# Antibody mutations against a Pontibacter FKBP-type isomerase

The target was an FKBP-type peptidyl-prolyl cis-trans isomerase from Pontibacter.

Target sequence: MSPITFLKQKATYWNASVTLLLVLLSLSFSSCEKQEDPYRNPCIATEEEKNAQMLVDVKAIKKYFRDNDIDTTDMQVTASGIHYFTIKEGTGDMIQSGDRVSVHYIGKHLSAATFDASRTFDNSYPTGTPFTVYVDMKNAPGSVIEGWNQALKLMKIGGVSRFYIPSYLAYGKCGSQSIRPNEVLSFEIETLRKL

Starting antibody Fv, numbered sequentially along each chain: VH: EVQLLESGGGLVQPGGSLRLSCAASGFTFSDYAMSWVRQAPGKGLEWVSAISDSGDKTYYADSVKGRFTISRDNSKNTLYLQMNSLRAEDTAVYYCARGYFYPSSLFFLWGRGTLVTVSS VL: QSVLTQPPSVSAAPGQKVTISCSGSSSNIGKRFVSWYQQLPGTAPKLLIYDNNNRPSGIPDRFSGSKSGTSATLGITGLQTGDEADYYCGTWDKSLKAWVFGGGTKLTVL

Co-folded model of the target and the binder:
């Protein structure tokens, strides 16, 4: 089973837990000071941890580009730290929140320690079956990591782009299966059509 | 307490030189690109120059190329602007601004500015 | 002349809404993220909107941004007298290899 398939279930749980927790915490602080969750998920980073890790992740991305002589002339960067290159812009609609989009993709580790020819952890092309994403959807089939939600809204339908996604927009400080804690990932995403 | 404090402004004659400094505190200075932005009295914002986090890439507005030099000393958490061959039109408040990851990034943090007056 | 064009002024009554336009080109707004800056009288600018439509922590949701083609728009609802300021759009221009600001818009709350 690919990491993207596990992404759907983990992203669904993650998104649901974060949304409900924020609402419950605001109500708890207004009515009862000591109603803490005794099983706080240690895999949910604090804002301080996210900010610190984002700076570490950007340094790792810069080092990767430097070490591999990547031409960054046309590179773009979001304030959230996603670095990306538009390979083919596409001619269709700009993707928006709430869209259902079929894609092909290749996901790779960003190894800072050693280069490994098998760094691909997921690839939709060999199956011949496009993957369906529901952009910004929570708790549903087709939900994806936050980095993908942000990345797809940077694309038009029919486009191809390569993204380098900071760890806290991916699998965060605990990782998942073959994805290590605090690991930056790269994705090449081809958007096929809006459903 | 995250701060940017500019210094080195003052009155200077046309053709003169001046060096501005910007002291950074409360954050890891070497992680960020930095810029100088100026504002002439009663006028809008004008970007002047930017420098990468390591200092290896620099960018300048056409109006200052060849006259101004941006630099940084990451060991001292300080950004500099060396201004040579000053002209009356360089009169402005000069702001130090923290970029983000790259010199082309937006400006999250601004200093209070230092006034440079170029007048005979 | 600014590379990015803004109206020089706008005004509206307290509680009303206003929009401020920013017009650019394919080498700047058409290709790059837009940010907006607020400058209260006698103060340094501060970031108001980034990446076209995102708010930094502490900016109320009555401030909004949008981008279409080579133009960007700042929206302000529920106007307050404390919103009287100069507002600037800004972005990177790929052709100039330079950051560019709009000329600024003075907002008056009547």
């Amino acid at each position: 089973m690919s990491p993207i398939t596990f992404l759907k279930q983990k992203a669904t749980y993650w998104n649901a837990s974060v949304t409900l927790l924020l609402v419950l915490l605001s109500l708890s602080f207004s009515s009862c000071e000591k109603q803490e969750d005794p099983y706080r998920n240690p895999c949910i980073a604090t804002e301080e941890e996210k900010n610190a890790q984002m700076l570490v992740d950007v340094k790792a991305i810069k080092k990767y580009f430097r070490d591999n002589d990547i031409d960054t002339t046309d590179m773009q960067v979001t304030a959230s730290g996603i670095h990306y290159f538009t390979i083919k812009e596409g001619t269709g609609d700009m993707i928006q929140s709430g869209d259902r989009v079929s894609v092909h993709y290749i996901g790779k580790h960003l190894s800072a320690a050693t280069f490994d020819a098998s760094r691909t952890f997921d690839n939709s092309y060999p199956t011949g079956t496009p993957f369906t994403v529901y952009v910004d959807m929570k708790n549903a089939p087709g939900s994806v990591i936050e980095g993908w939600n942000q990345a797809l809204k940077l694309m038009k339908i029919g486009g191809v782009s390569r993204f380098y996604i900071p760890s806290y927009l991916a699998y965060g400080k605990c990782g998942s299966q073959s994805i290590r804690p605090n690991e930056v990932l790269s994705f090449e995403i081809e958007t096929l059509r809006k459903l | 307490e995250v701060q940017l404090l500019e210094s080195g402004g003052g009155l200077v004659q046309p053709g003169g030189s001046l060096r501005l400094s910007c002291a950074a505190s409360g954050f890891t200075f070497s992680d960020y690109a930095m810029s100088w932005v100026r504002q002439a009295p009663g006028k809008g914002l004008e970007w002047v120059s930017a420098i990468s986090d390591s200092g290896d890439k620099t960018y300048y507005a056409d109006s200052v190329k060849g006259r101004f030099t941006i630099s940084r000393d990451n060991s001292k958490n300080t950004l500099y602007l060396q201004m040579n061959s000053l002209r009356a039109e360089d009169t402005a408040v000069y702001y130090c601004a923290r970029g983000y990851f790259y010199p082309s990034s937006l400006f999250f943090l601004w200093g209070r500015g230092t006034l440079v007056t170029v007048s005979s | 002349q600014s590379v990015l064009t803004q109206p020089p002024s706008v005004s509206a009554a307290p509680g009303q809404k206003v929009t401020i336009s920013c017009s650019g080109s394919s080498s700047n707004i058409g290709k790059r993220f837009v940010s907006w800056y607020q400058q209260l009288p006698g103060t340094a600018p501060k970031l108001l909107i980034y990446d076209n439509n995102n708010r930094p922590s502490g900016i109320p949701d009555r401030f909004s941004g949008s981008k279409s083609g080579t133009s960007a728009t700042l929206g302000i609802t529920g106007l307050q007298t404390g919103d009287e300021a100069d507002y600037y759009c800004g972005t990177w221009d790929k052709s100039l290899k330079a950051w560019v600001f709009g000329g600024g818009t003075k907002l008056t709350v009547l």

All structures and binding effects described here were predicted by computation rather than measured in a laboratory.

## Trial 1: Heavy F101Q and Y102W

Heavy F101Q and Y102W, both in CDR-H3, were predicted to weaken binding greatly relative to the starting design, the first parent. Heavy F101 had nestled against target M54, V58, V77 and G81, while heavy Y102 lay against target K62, M75, V77 and H83 and hydrogen-bonded to H83. The variant could not be placed reliably. Glutamine probably suited the nonpolar patch poorly, and tryptophan lacked tyrosine's hydroxyl, but either mutation could have been responsible.

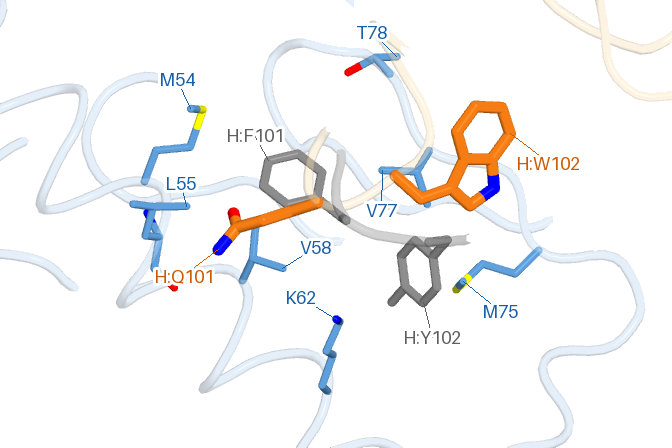
Heavy F101Q and Y102W near target M54, V58, K62 and V77, with old side chains gray, new ones orange and target residues blue. The close-ups each come from a single predicted structure, whose polar contacts are dashed; the text goes by what most predictions agree on, which may be fewer bonds.

## Trial 2: Heavy D53H and S105I

With heavy D53H and S105I, the antibody was expected to be a much weaker binder. Heavy D53 in CDR-H2 had formed a salt bridge with target K62, while heavy S105 in CDR-H3 had no stable contact. Losing the negative charge may have mattered, though no dependable pose emerged to show it.

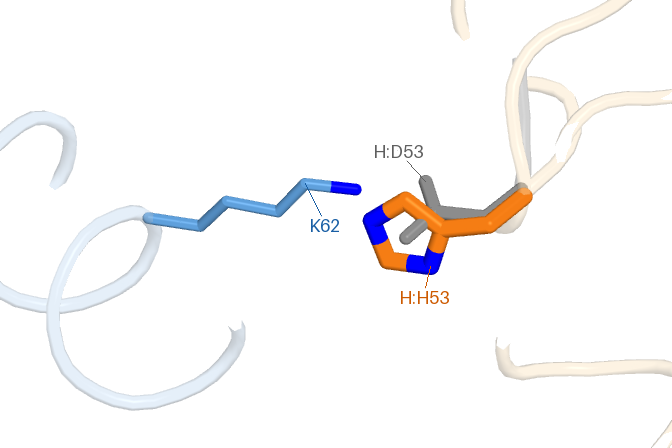
Heavy D53H beside target K62.

## Trial 3: Heavy S104W and light K94R

Heavy S104W with light K94R was predicted to strengthen binding. The CDR-H3 serine had made no lasting contact, whereas tryptophan reached target M75 and V77. In CDR-L3, arginine preserved the lysine's salt bridge to target D74. Light F33 also gained contact with target V77, and light D51 with target T78. Added nonpolar burial was a plausible cause, although neither mutation was tested alone. This variant became the parent.

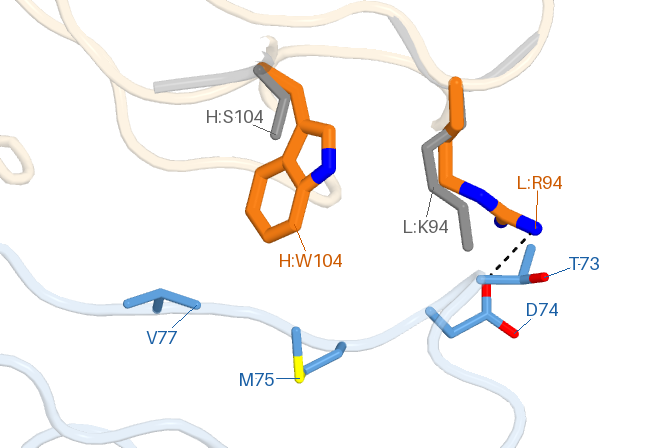
Heavy S104W and light K94R with target T73, D74, M75 and V77.

## Trial 4: Heavy D53H and S105I

On the new parent, heavy D53H and S105I were predicted to weaken binding. Histidine rested on target L55 instead of pairing with target K62, and the isoleucine met target V77 and A79. The pose shifted, and heavy Y102 lost contact with target M75. The new packing apparently did not offset the losses, so the parent stayed.

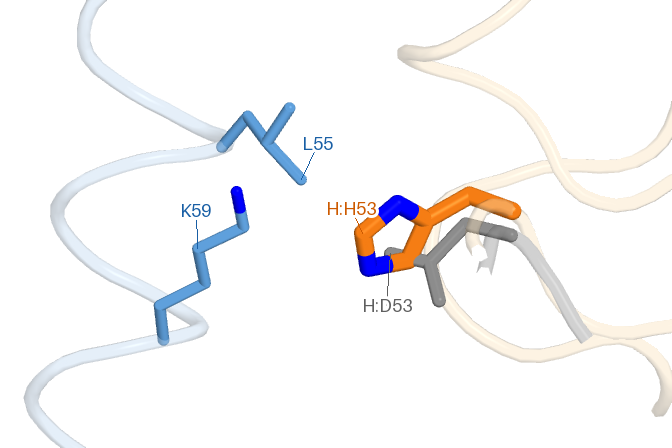
Heavy D53H near target L55 and K59.

## Trial 5: Heavy R98Q and light F33V

The variant carrying heavy R98Q and light F33V was predicted to bind far more weakly. Light F33 in CDR-L1 had covered target V77, T78, Y84 and L154, a span probably too wide for valine. Heavy R98 had no regular target contact but may have supported the base of CDR-H3. No credible pose was found.

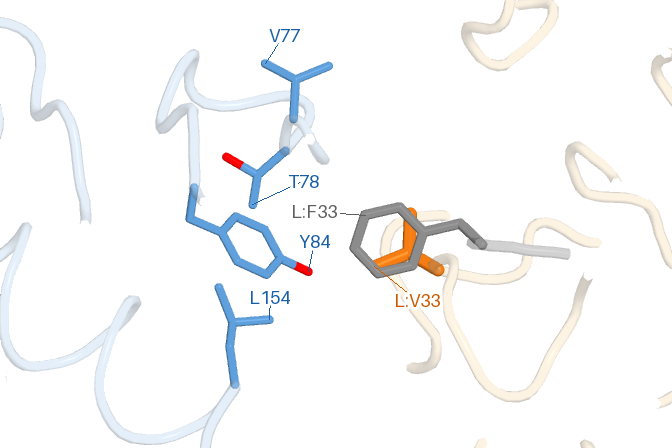
Light F33V with target V77, T78, Y84 and L154.

## Trial 6: Heavy Y32T and D53H

A much weaker binder was expected from heavy Y32T and D53H. In the parent, heavy Y32 in CDR-H1 leaned on target L55 and heavy D53 paired with target K62. Removing a ring and a charge together may have loosened the hold on that helix, but the variant's placement was too uncertain to tell.

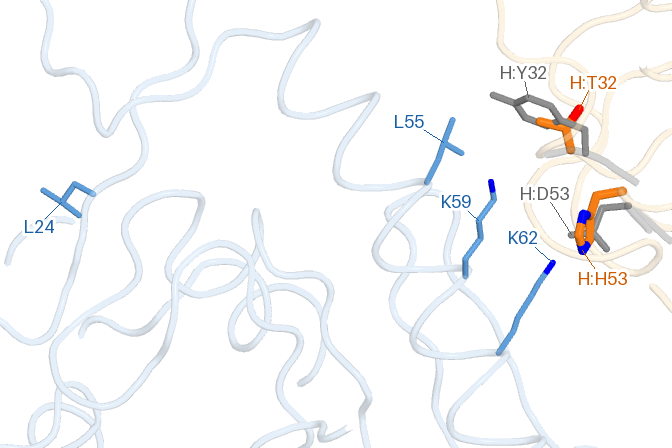
Heavy Y32T and D53H near target L55, K59 and K62.

## Trial 7: Heavy G26R and L109G

Heavy G26R and L109G left predicted binding essentially unchanged. Neither position, in CDR-H1 and CDR-H3 respectively, engaged the target consistently before or after, which fitted the neutral result. The parent was kept.

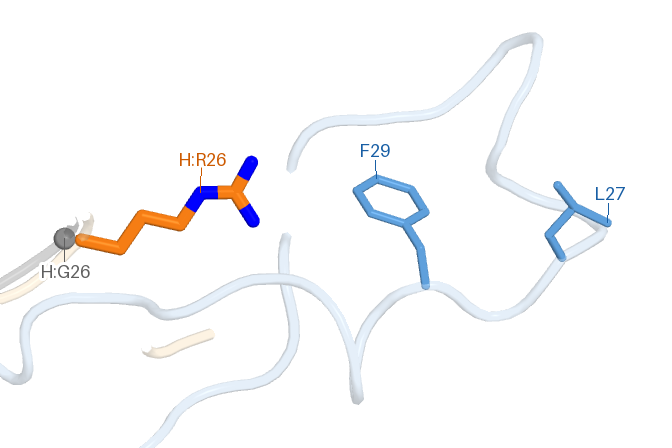
Heavy G26R with target L27 and F29.

## Trial 8: Heavy G26W and light Y50W

Pairing heavy G26W with light Y50W was predicted to weaken binding. Heavy W26 found no steady partner, and light W50, a framework residue, sat against target A79 as the tyrosine had. The pose moved, perhaps to accommodate the larger ring, but the contacts did not explain the decline.

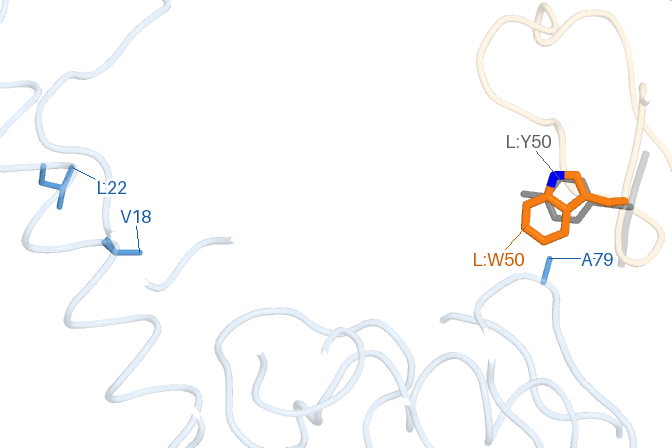
Light Y50W with target V18, L22 and A79.

## Trial 9: Heavy G26Y and D53Y

Heavy G26Y and D53Y were predicted to weaken binding severely, and the variant had no trustworthy pose. Heavy position 26 had been out of contact and had accepted arginine in trial 7. Suspicion therefore fell more on heavy Y53, which put a bulky, neutral ring in place of the acid facing target K62.

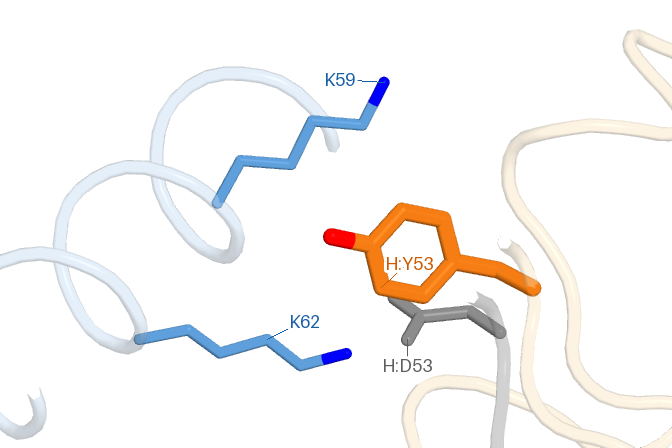
Heavy D53Y near target K59 and K62.

## Trial 10: Heavy S105I and L106P

With heavy S105I and L106P in CDR-H3, the antibody was predicted to bind more tightly. Neither original residue had a stable contact. The isoleucine now lay against target A79, while the proline stayed clear and may have stiffened the loop. In a shifted pose, heavy F108 also reached target A79, and light K31 gained a backbone hydrogen bond with target Q76.

Heavy Y100 left target A79 and heavy D53 lost its salt bridge, so that bridge was evidently dispensable in this arrangement. Since heavy S105I had also appeared in two unfavorable pairs, its value seemed to depend on context. Both mutations were carried into the new parent.

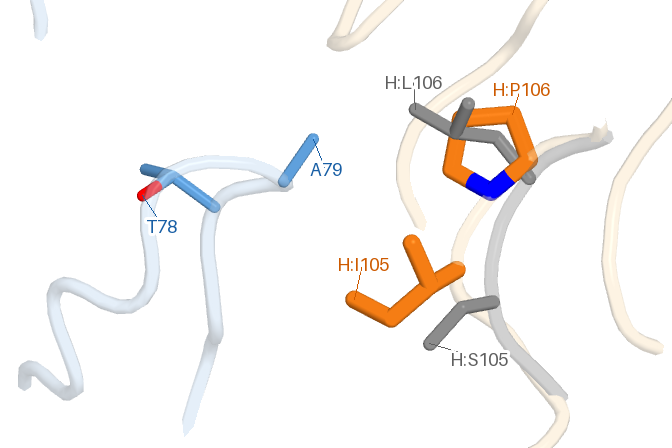
Heavy S105I and L106P near target T78 and A79.

## Trial 11: Heavy T28I and Y32S

Heavy T28I and Y32S in CDR-H1 were expected to give a weaker binder. Isoleucine reached target L55 from a previously idle position, but serine lost the hydrogen bond that heavy Y32 now made with target N51. Heavy D53 regained its salt bridge and heavy I105 touched target V77, without rescuing the variant. As in trial 6, a short side chain may have been a poor substitute for the tyrosine.

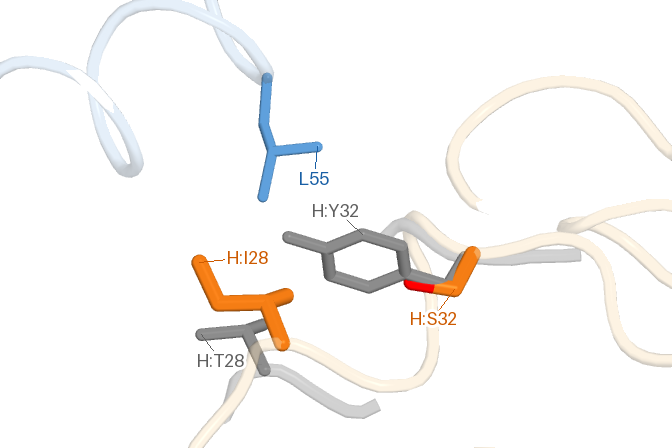
Heavy T28I and Y32S near target L55.

## Trial 12: Heavy W104R and I105S

Introducing heavy W104R and I105S was predicted to weaken binding. The tryptophan, by now only grazing target V77, gave way to an arginine that hydrogen-bonded to the target T72 backbone. Serine gave up the isoleucine's contact with target A79, and light D51 stopped packing there too. Other contacts rearranged, including a return of the heavy D53 salt bridge. The polar replacements seemed not to compensate for the lost nonpolar bulk.

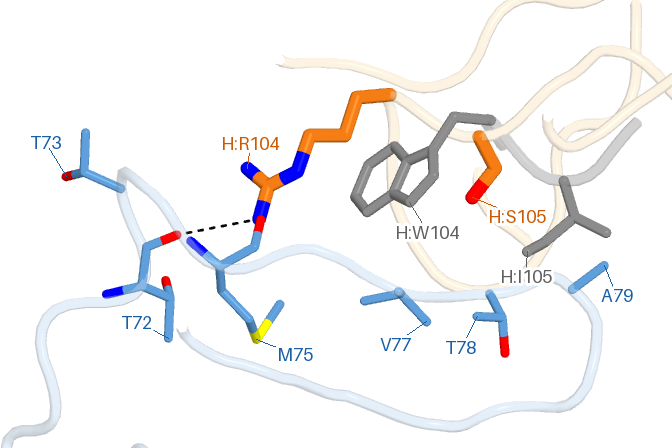
Heavy W104R and I105S with target T72, V77 and A79.

## Trial 13: Heavy Y100W and P106L

The combination of heavy Y100W and P106L was predicted to bind much more weakly. Tryptophan traded the tyrosine's hydrogen bond to target N51 for packing on target M54 and A79 and a bond to the A79 backbone. The restored leucine only brushed target A79. The pose shifted, and the heavy F108 and light K31 contacts gained in trial 10 disappeared. This was consistent with proline shaping the loop, although the tryptophan could also have displaced it.

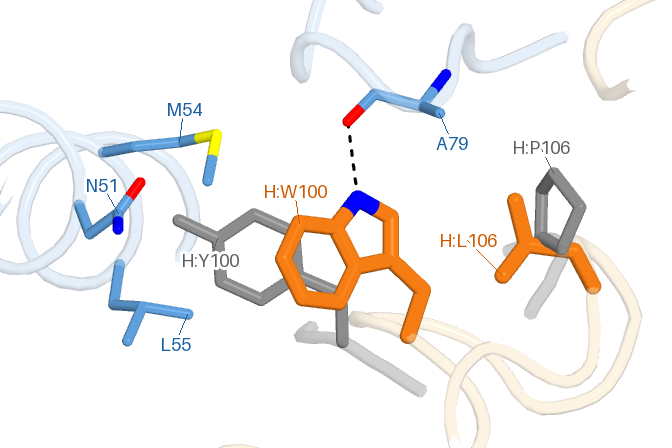
Heavy Y100W and P106L near target N51, M54 and A79.

## Trial 14: Heavy D31E and F101Y

Heavy D31E and F101Y were expected to yield a weaker binder. Glutamate in CDR-H1 kept the aspartate's contact with target L55. Tyrosine retained packing on target M54, V58 and G81 and added hydrogen bonds, including to the backbone of target T78, A79 and G81. These gains did not account for the outcome. Burying a hydroxyl may have cost more than its bonds repaid, or the longer acid may have fitted less well.

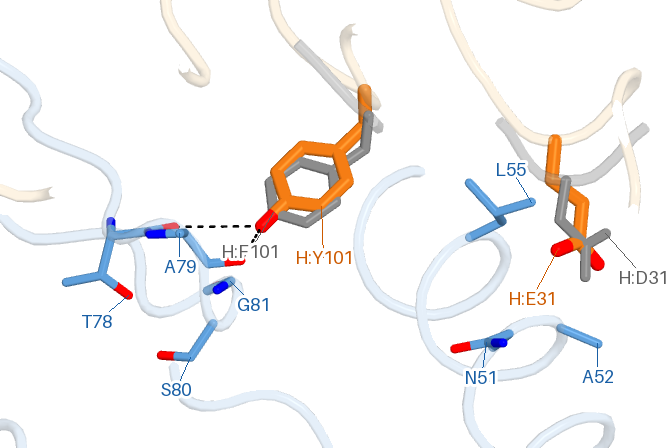
Heavy D31E and F101Y with target L55, T78, A79 and G81.

## Trial 15: Heavy T28R and light R94H

Heavy T28R with light R94H was predicted to strengthen binding. Unlike the threonine, heavy R28 extended to target E48 on the helix, packing against it and forming a salt bridge. Light H94 gave up the arginine's packing and backbone hydrogen bond at target T73, but light K31 picked up a bond to that backbone. The new charge pair was the likeliest benefit, though it was not isolated. This variant replaced the parent.

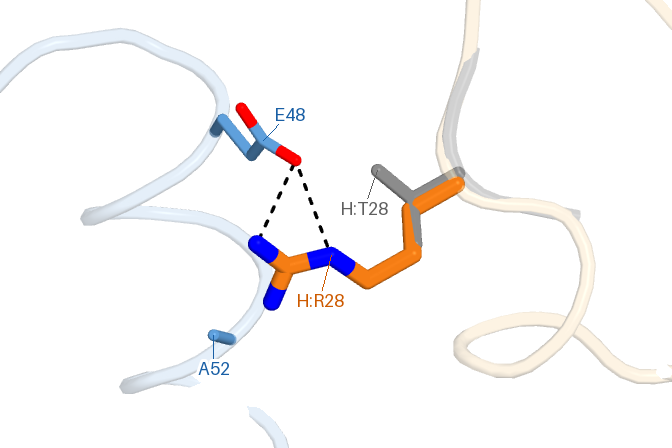
Heavy T28R near target E48 and A52.

## Trial 16: Heavy F108I and light Y50F

The antibody with heavy F108I and light Y50F was predicted to bind more weakly. Both original rings had rested on target A79 in its loop. Light F50 still did, but heavy I108 did not. The isoleucine's shorter reach was a likely cause, though losing the tyrosine hydroxyl may have contributed.

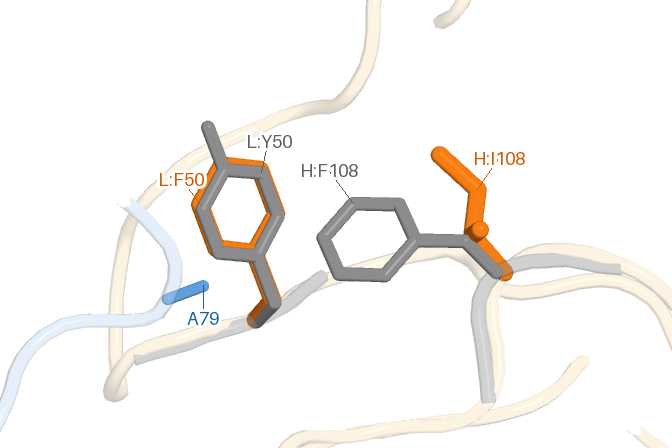
Heavy F108I and light Y50F around target A79.

## Trial 17: Heavy Y100R and light R32N

Weaker binding was predicted for heavy Y100R with light R32N. Heavy R100 kept the tyrosine's contact with target M54 and added a hydrogen bond to the target A79 backbone. In CDR-L1, asparagine lost the arginine's bond to the target M75 backbone. The links from heavy R28 to target E48 and light K31 to target T73 also vanished, apparently outweighing new salt bridges from heavy D31 and D53 to target K59 and K62.

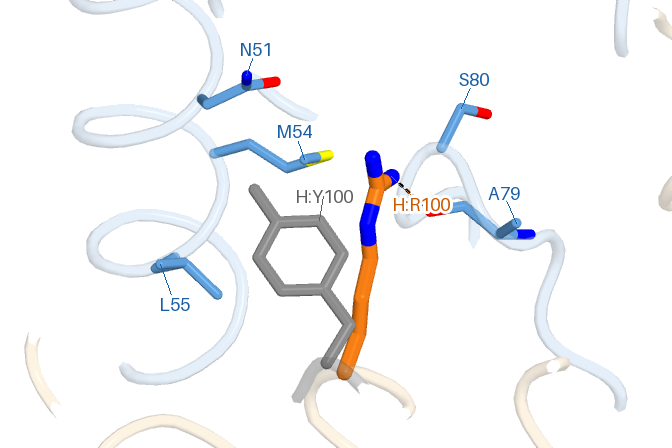
Heavy Y100R near target N51, M54 and A79.

## The final design

The best design came from trial 15 and carried heavy T28R, S104W, S105I and L106P, plus light K94H. It was predicted to bind far more tightly than the starting antibody, with a confidently modelled interface.

Final sequence: VH: EVQLLESGGGLVQPGGSLRLSCAASGFRFSDYAMSWVRQAPGKGLEWVSAISDSGDKTYYADSVKGRFTISRDNSKNTLYLQMNSLRAEDTAVYYCARGYFYPWIPFFLWGRGTLVTVSS VL: QSVLTQPPSVSAAPGQKVTISCSGSSSNIGKRFVSWYQQLPGTAPKLLIYDNNNRPSGIPDRFSGSKSGTSATLGITGLQTGDEADYYCGTWDHSLKAWVFGGGTKLTVL

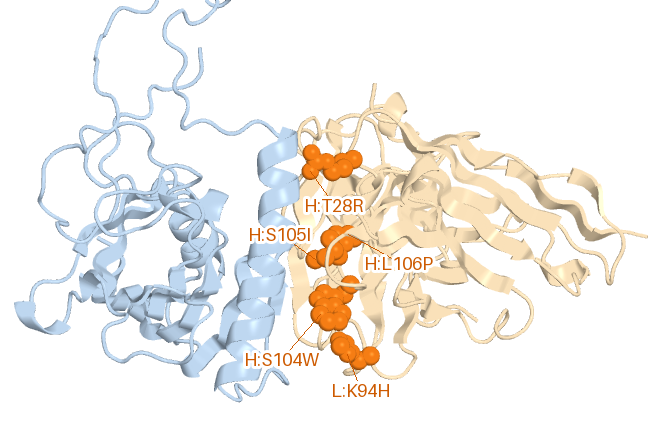
The final complex, with the target pale blue, the antibody pale orange and the side chains that differ from the start as orange spheres.

## What the predictions favored

The predictions favored aromatic side chains on the mostly nonpolar surface between the target's helix and strands. Heavy F101 covered target M54, V58, V77 and G81, with heavy Y100 also on M54 and heavy Y102 hydrogen-bonded to target H83. Light F33 covered target V77, T78 and Y84, while heavy F108 and light Y50 met target A79.

Around this core, the preferred design used polar side chains with suitable reach: heavy R28 for target E48, heavy Y32 for target N51, and light K31, R32 and D51 for the backbone of target T73, M75 and A79. Heavy W104, I105 and P106 belonged to favorable pairs but had no steady final contacts, so their role may have been to shape CDR-H3.

The changes to avoid, all judged in pairs, were shrinking the contacting aromatics, making heavy F101 more polar, and replacing heavy Y100 or light Y50 with tryptophan. Every variant replacing heavy D53 also fared worse, yet its salt bridge was absent from the final design and never rescued a variant by returning. Extra hydrogen bonds and salt bridges alone did not ensure tighter predicted binding, especially when established contacts were lost.